# A nanobody on the helices and loops of a HisA/HisF protein

The nanobody covered a patch of helices and adjoining loops toward the C-terminal end of a HisA/HisF family protein from Methanobacterium. On this surface, hydrophobic side chains lay among polar and charged ones.

Target sequence: MIIPVLDLKKGEAVSGKSGMRETYKPLKTVFHDSSDPVAITQALKDEGYKRIYIADLDAINGSGSNLQIAGEINNILPVMLDSGVNSFKGIEKILDTVNKVIIATETIKSLDDLDVIFSQSLKQDLIMSVDVKNGHILGKYIKANFNEVLKKIQKIKPLEVILLDISRVGTVKGFDHALIDSFNVIDSELILGGGITAEDVKELNVLGIENFLVGTALHKGIINHY

Starting nanobody: EVQLVESGGGLVQAGDSLRLSCTASGRTSSSYRMAWFRQAPGKEREFVSVIHLSLDLADYADSVRGRFSISADSAKNTVYLQMNSLKPEDTAVYYCAVVTGLGGRLDKLAKFVSHWGQGTQVTVSS

Co-folded model of the target and the binder:
């Protein structure tokens, strides 16, 4: 399944290069002739997409919130939201508005906090994201290697796990297949993101990966749905 | 071509231990996981245990957790299943498997098995 990606900033869909958030500009997409995220989502639904990934860049950076717009999007397609939340109280508030909350290694304060978060929430409400930059786990507060994260995942058994290569986000350079040698999950559905191409989808489907986060290649019309 | 040969099965009494071995021929270093399944008489084949060959990850069916232990010796291309505190309900043919898929739920693991062993019989008498 191709899962469309929208990044939100100041109420509109935006695009930019990975790690250069100050250079984001209004999204240009083959699905709609504006950067209106609600209109873009309706066009994606009309094309047969079933889910949508939203990154709230203002919430992640602490400069604002696009939660109301994420809620409008959620009325059209089920939203999985990355807003940088790292506590149960923050998660509970967001789940009134969107379908699933993403808990990312970038923003959690400790690996042990995952035990608390997942014990206090329904597993179907949460997605764990493993953020990678330059081949290493990306964490604002944690310093963890792949084995430590994988053992935590095995203990918690989240229903879905995203492996997101931040270095490739906003590109069409392809997924970094070297990450597959360092990362697998045993009893979770794996979602891959970061530079995904049509060739990646075909090759990784052979390996049993069915779910992909696709932004740039989708919005440029390089990857067709389904 | 990968070929799997199991050994170590037998007849034992309840409370005994057995160690199963599975030796793979034809390089499996690119395989991500190896697993044990079992099939009791008149029942479907069921998952027992899985190990990732390079990531130090293993998991177990709830019915064997705490009693069975999976391990690997990559130098010998061999996977082991240590079965302790055996019960009559552990009686089955035990199959070694190579799993080439990435991720996924354990209840779907059999879909990604690329190679099965011939099986070894374990019989636990009461």
């Amino acid at each position: 399944m191709i899962i469309p990606v929208l990044d939100l900033k100041k109420g509109e869909a935006v695009s930019g290069k990975s790690g250069m958030r100050e250079t984001y500009k209004p999204l240009k997409t083959v699905f709609h002739d504006s950067s209106d995220p609600v209109a873009i989502t309706q066009a994606l639904k009309d094309e047969g997409y079933k889910r949508i990934y939203i990154a709230d860049l203002d919430a992640i950076n602490g400069s604002g919130s696009n939660l109301q717009i994420a809620g409008e999007i959620n009325n059209i397609l089920p939203v999985m939201l990355d807003s940088g939340v790292n506590s149960f109280k923050g998660i509970e508030k967001i789940l009134d508005t969107v379908n699933k909350v993403i808990i990312a290694t970038e923003t959690i304060k400790s690996l042990d906090d995952l035990d608390v978060i997942f014990s206090q929430s329904l597993k179907q409400d949460l997605i764990m994201s493993v953020d990678v930059k330059n081949g290493h786990i990306l964490g604002k507060y944690i310093k963890a290697n792949f084995n430590e994260v994988l053992k935590k995942i095995q203990k918690i058994k989240p229903l879905e796990v995203i492996l997101l290569d931040i270095s490739r986000v906003g590109t069409v350079k392809g997924f970094d297949h070297a990450l597959i040698d360092s990362f697998n999950v045993i009893d979770s559905e794996l979602i891959l993101g970061g530079g995904i191409t049509a060739e990646d989808v075909k090759e990784l489907n052979v390996l049993g990966i069915e779910n992909f986060l696709v932004g740039t290649a989708l919005h440029k019309g390089i990857i067709n749905h389904y | 071509e990968v070929q799997l040969v199991e050994s170590g099965g037998g007849l034992v009494q309840a409370g005994d231990s057995l160690r199963l071995s599975c030796t793979a021929s034809g390089r499996t270093s690119s395989s991500y996981r190896m697993a044990w399944f079992r099939q009791a008489p008149g029942k479907e084949r069921e998952f027992v245990s899985v190990i990732h060959l390079s990531l130090d990850l293993a998991d177990y069916a709830d019915s064997v957790r705490g009693r069975f232990s999976i391990s690997a010796d990559s130098a010998k291309n061999t996977v082991y299943l240590q079965m302790n505190s055996l019960k009559p309900e552990d009686t089955a043919v035990y199959y070694c498997a190579v799993v080439t898929g990435l991720g996924g739920r354990l209840d779907k693991l059999a879909k990604f098995v690329s190679h099965w062993g011939q099986g070894t019989q374990v019989t636990v008498s009461s």

Nothing was measured at the bench, so every structure and outcome here is a computed prediction. Numbering runs sequentially along each chain and follows no antibody scheme. Residues cited with numbers up to 112 are the nanobody's, and all higher numbers are the target's.

## CDR2 and the surrounding loops

With arginine in place of Ser54 in CDR2 and lysine in place of Arg105 in CDR3, the first design was predicted to bind far worse than the start. Ser54 had only grazed target Asp181, while Arg105 had lightly brushed Leu159 and the stretch from Ile186 to Glu189. The variant could not be placed reliably, and such faint contacts did not reveal which swap was responsible.

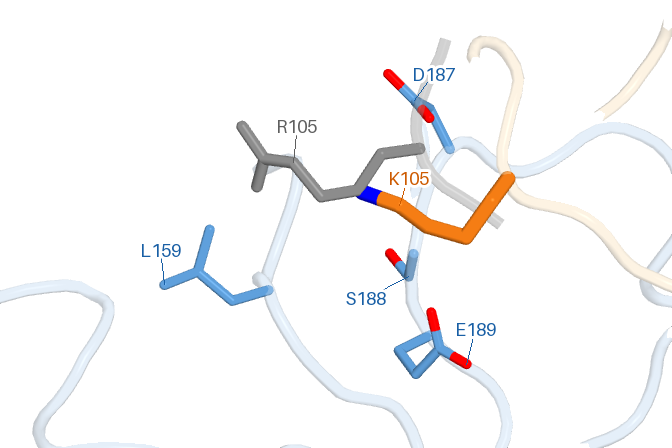
Lysine in place of Arg105 near target Leu159, Asp187, Ser188 and Glu189, with the old side chain gray, the new one orange and target residues blue. The close-ups each come from a single predicted structure, whose polar contacts are dashed; the text counts only contacts that most of the models share.

Glutamine in place of Tyr32 in CDR1, together with methionine in place of Leu55 in CDR2, was predicted to be harmful. Tyr32 had scarcely reached target Asp181, but Leu55 had rested against Ser182, Phe183 and Asn184. A flexible methionine may have fitted there less well than a branched leucine, though with two swaps and no dependable pose, that remained a guess.

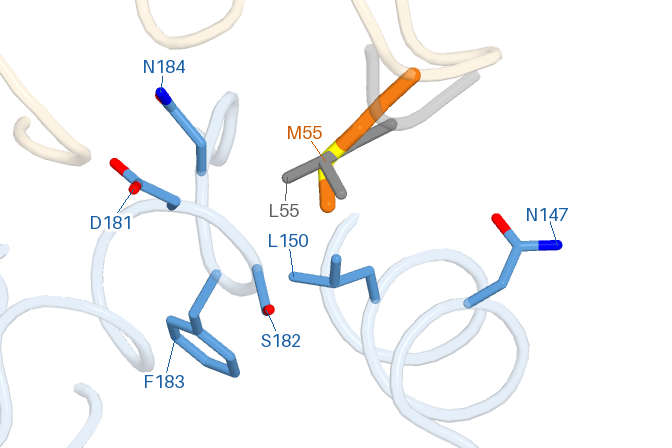
Methionine in place of Leu55, beside target Ser182, Phe183 and Asn184.

Serine in place of Asp107 in CDR3 gave a design predicted to bind much more weakly than the start. The contacts did not explain this, since Asp107 had no persistent partner on the target and the variant's placement was uncertain. Perhaps the aspartate helped shape its own loop.

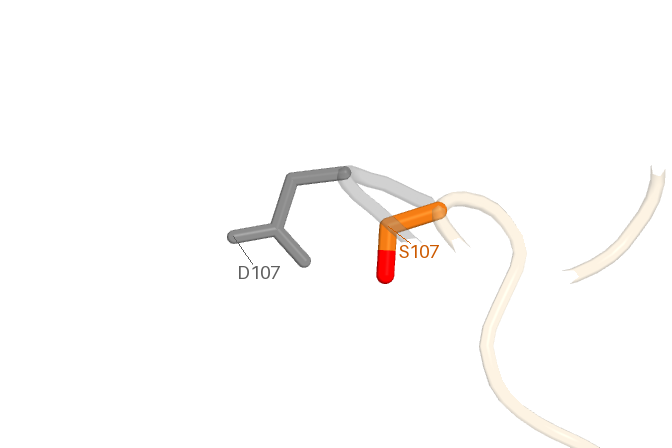
Serine in place of Asp107, with no target residue near enough to draw.

The next design carried phenylalanine in place of Leu55 and threonine in place of Asp59, both in CDR2, and was predicted to bind far worse. Asp59 had formed a salt bridge with target Lys157 and leaned on Ile186, although it sat near the like charge of Asp187. No trustworthy pose emerged. Losing the charge could have mattered, as could putting a rigid ring where Leu55 had met target residues 182 to 184. The start remained the best design so far.

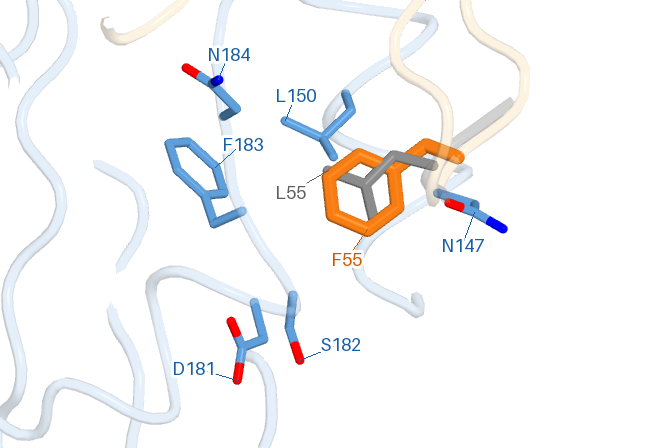
Phenylalanine in place of Leu55, laid onto the earlier design's pose near target Ser182, Phe183 and Asn184.

## CDR3 at target Gly208

Two CDR3 swaps, asparagine in place of Gly103 and tyrosine in place of Phe112, were together predicted to be helpful. Gly103 had hydrogen-bonded through its backbone to target Asn184, whereas Asn103 lay against Gly208 and bonded to its backbone. Tyr112 kept the phenylalanine's contact with Gly208 and added Leu207. A target glycine leaves its main chain accessible, which plausibly suited both an amide and a flat ring.

The pose also shifted. Nanobody Arg33 settled against Asn184 and bonded to its backbone, and His52 bonded to the backbone of Asp181. Meanwhile Val50 left Ile186, Leu55 left Phe183, and Asp56 lost its salt bridge to Lys151. Neither swap could be credited alone, and both were carried forward.

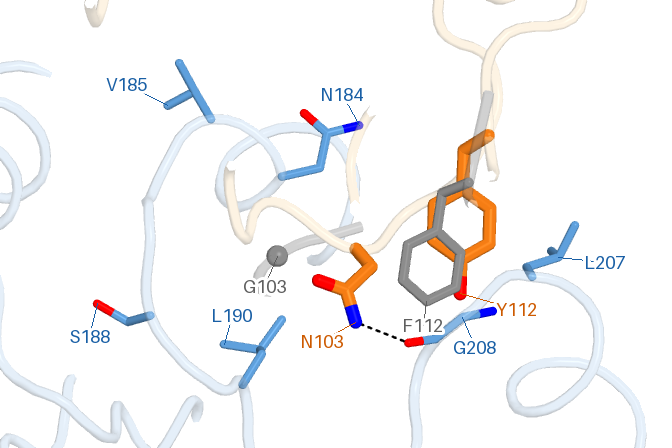
Asparagine in place of Gly103 and tyrosine in place of Phe112, near target Asn184, Leu207 and Gly208.

## Around target Asn184 and Val185

Asparagine in place of His52 in CDR2 was predicted to bind worse than the best design so far. Both side chains touched target Val185, but the asparagine bonded to Asn184 where the histidine had bonded to the backbone of Asp181. In this setting the exchange was apparently a poor one, and His52 stayed.

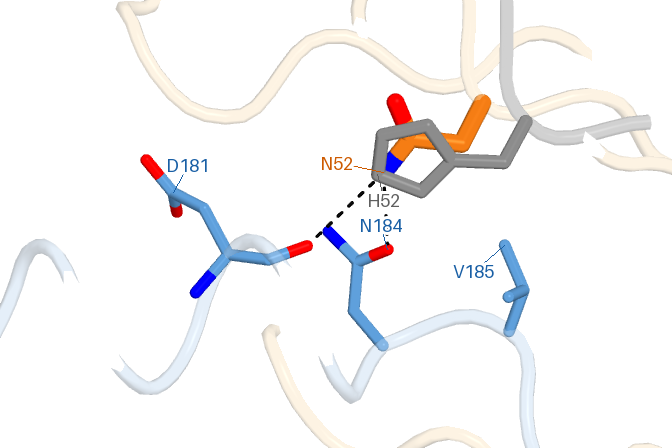
Asparagine in place of His52, among target Asp181, Asn184 and Val185.

In CDR3, asparagine in place of Gly104 was predicted to be very harmful. The glycine had only skimmed target Asn184, Ile186 and Asp187, and the variant had no convincing pose. Glycine permits tight turns and close approaches, so there may simply have been no room for a side chain.

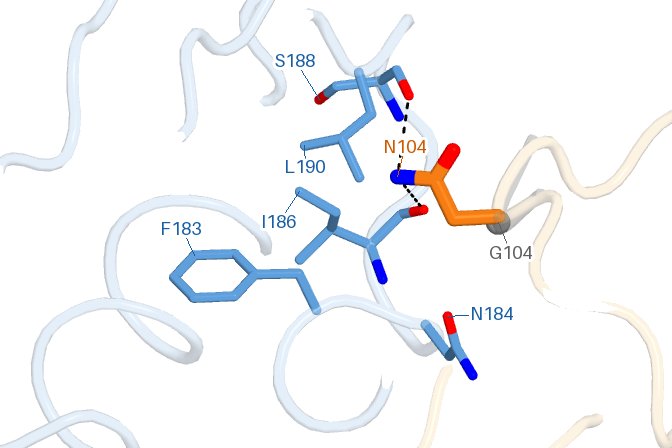
Asparagine in place of Gly104, near target Asn184, Ile186 and Ser188.

With tyrosine in place of Leu57 in CDR2, the nanobody was predicted to bind more weakly. The leucine had nestled against target Leu150, Lys151 and Val185. The tyrosine kept Val185 but met the helix at Gln154 instead. Elsewhere, Arg33 stopped resting on Asn184 and His52 lost its bond to Asp181, suggesting that the larger ring disturbed neighbouring contacts. Leu57 was retained.

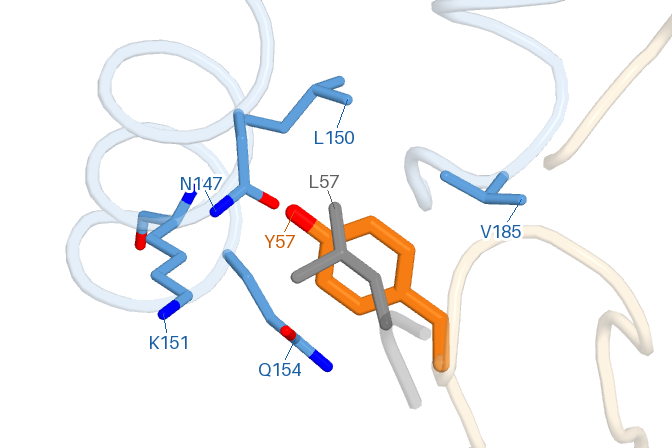
Tyrosine in place of Leu57, beside target Leu150, Lys151, Gln154 and Val185.

## CDR3 between target Asp187 and Leu207

A design with tyrosine in place of Leu106 was predicted to bind better. Leu106 had lain against target Asp187 and bonded to it through its own backbone. Tyr106 preserved this, spread across Val185 and Ile186, and hydrogen-bonded to their backbones. A broad ring with a polar tip probably suited a loop offering both greasy side chains and free main-chain groups.

Nearby, Asp59 moved against Gln154, away from the repulsion of Asp187, and framework Asp62 replaced it as the salt-bridge partner of Lys157. This became the best design so far.

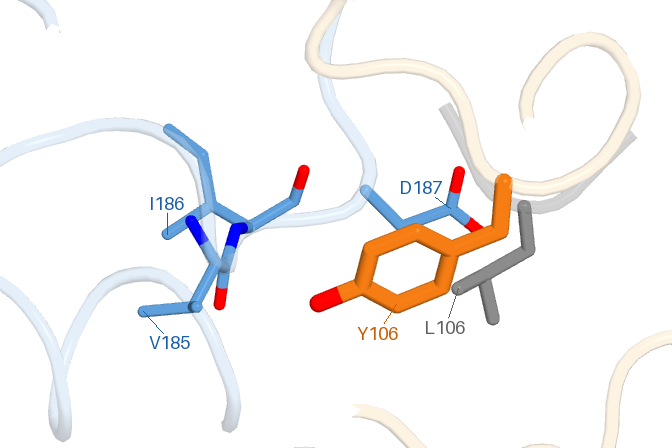
Tyrosine in place of Leu106, along target Val185, Ile186 and Asp187.

Histidine in place of Leu102 was predicted to bind more tightly still. Like the leucine, it sat among target Ile180, Leu207 and Ile209 and made a main-chain hydrogen bond with Leu207. It also bonded to Asn184, while His52 came to rest on Asp181. The imidazole seemed able to cover the hydrophobic patch while engaging its polar rim, and the swap was kept.

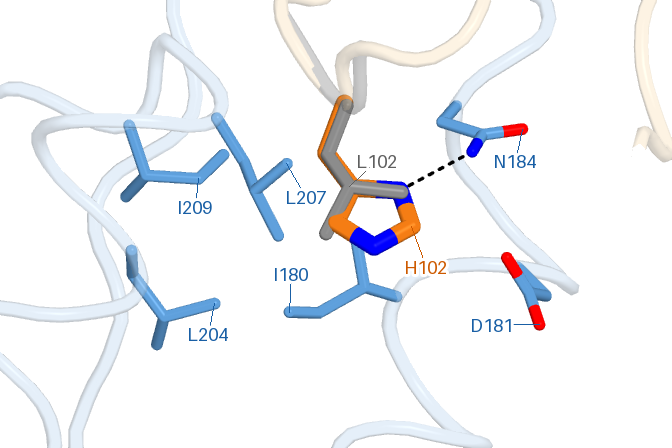
Histidine in place of Leu102, among target Ile180, Asn184, Leu207 and Ile209.

## From target Asp181 to Glu189

Leucine in place of Arg33 in CDR1, combined with asparagine in place of His52, was predicted to be harmless but brought no clear gain. Leu33 still touched target Asn184, without the arginine's bond to its backbone. Where His52 had simply leaned on Asp181, Asn52 bonded to that residue's backbone and to Asn184, and touched Val185. Losses and gains may have cancelled, and the pair was not adopted.

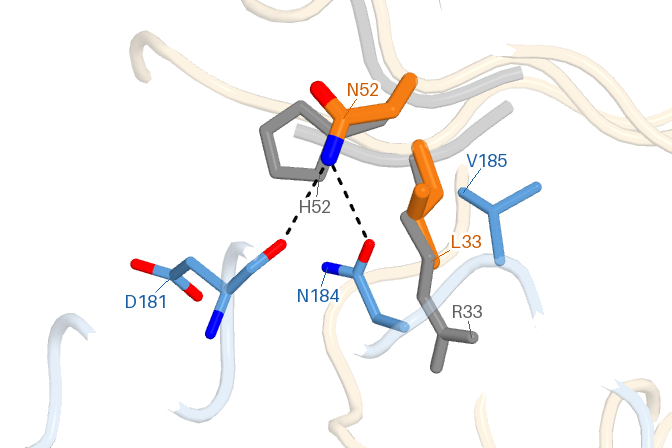
Leucine in place of Arg33 and asparagine in place of His52, near target Asp181, Asn184 and Val185.

On its own, asparagine in place of His52 was predicted to bind worse than the best design so far. It again bonded to the Asp181 backbone and to Asn184, so added hydrogen bonds were not enough, perhaps because the ring's packing was lost. The comparison suggested that Leu33 had offset a cost of Asn52.

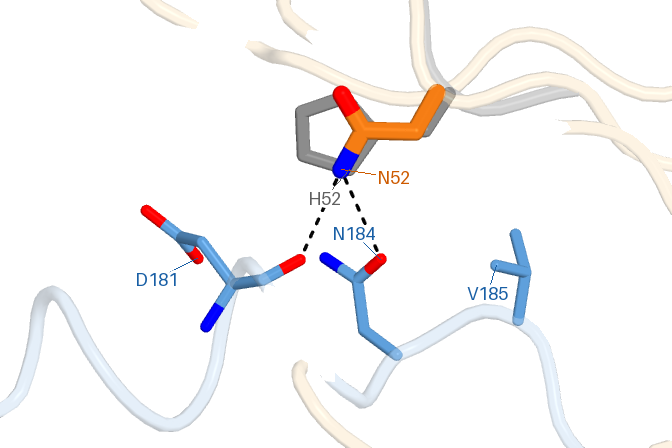
Asparagine in place of His52, beside target Asp181, Asn184 and Val185.

Pairing asparagine in place of His52 with proline in place of Arg105 gave a design predicted to bind better. Asn52 made the same bonds as before, and Pro105 lay against target Ser188 and Glu189, as the arginine by then did. Val50 and Tyr106 gained packing against Val185, while Gly104 lost a main-chain bond to Ser188 and Lys108 lost a salt bridge to Glu210.

Since Asn52 alone had been unfavorable, the gain pointed to the proline, which may have stiffened CDR3 in a useful shape. It was never tried alongside His52, however, and both swaps went forward.

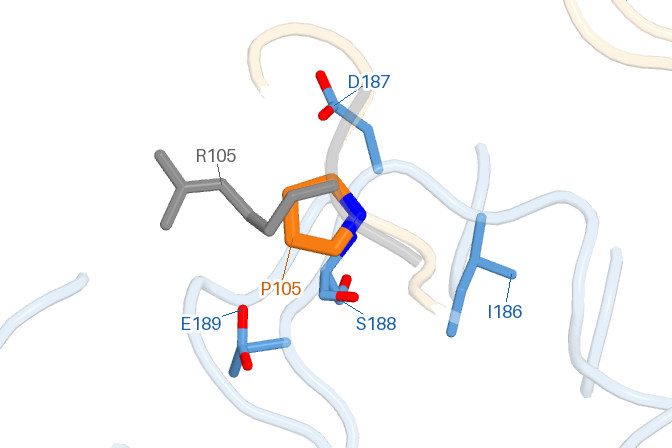
Proline in place of Arg105, next to target Ile186, Asp187, Ser188 and Glu189.

## The rim near target Leu207

Serine in place of Thr100 in CDR3 left predicted binding about the same. Either residue only brushed target Leu207, so the threonine's methyl group appeared to matter little. Thr100 stayed.

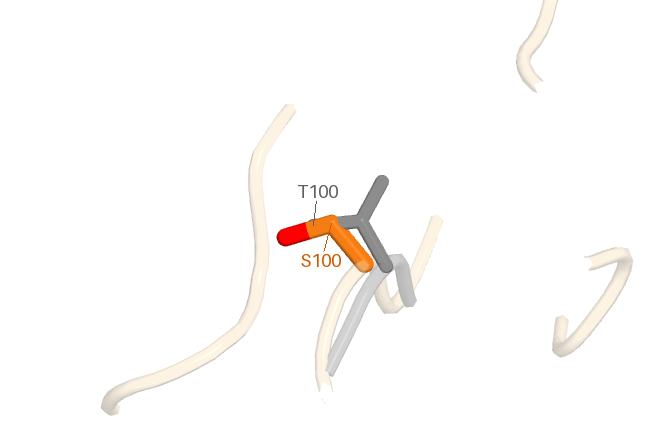
Serine in place of Thr100, with no target residue close enough to show.

## The interface as a whole

The best design overall carried Asn52, His102, Asn103, Pro105, Tyr106 and Tyr112. It was predicted to bind far better than the start, with a confidently modelled interface.

Final nanobody: EVQLVESGGGLVQAGDSLRLSCTASGRTSSSYRMAWFRQAPGKEREFVSVINLSLDLADYADSVRGRFSISADSAKNTVYLQMNSLKPEDTAVYYCAVVTGHNGPYDKLAKYVSHWGQGTQVTVSS

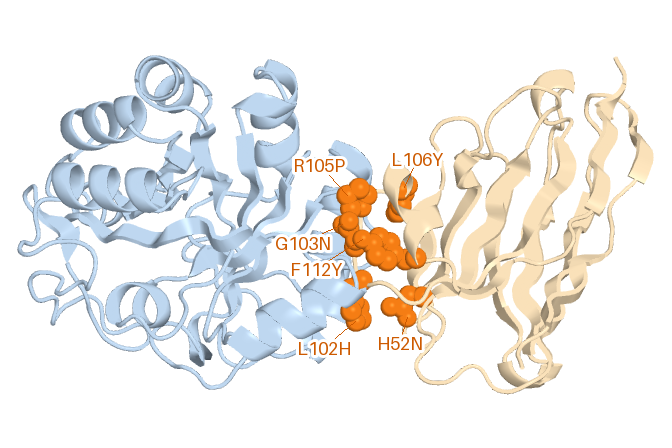
The whole final complex, with the target pale blue, the nanobody pale orange and side chains that differ from the start as orange spheres.

The predictions favored a CDR3 that combined packing with hydrogen bonds to the target's backbone. That meant histidine at 102 against Ile180, Leu207 and Ile209, tyrosine at 106 along Val185 to Asp187, and the pair Asn103 and Tyr112 at Gly208. Within the loop they favored glycine at 104, aspartate at 107 and, at least alongside Asn52, proline at 105.

Around this core, the preferred design held target Asn184 with Arg33 and Asn52, kept leucines at 55 and 57, and formed salt bridges from Asp62 to Lys157 and from Lys108 to Glu189. The predictions argued against tyrosine at 57, asparagine at 104, serine at 107 and asparagine at 52 as a lone swap. They also cautioned against replacing Leu55, though that was only tried together with other swaps.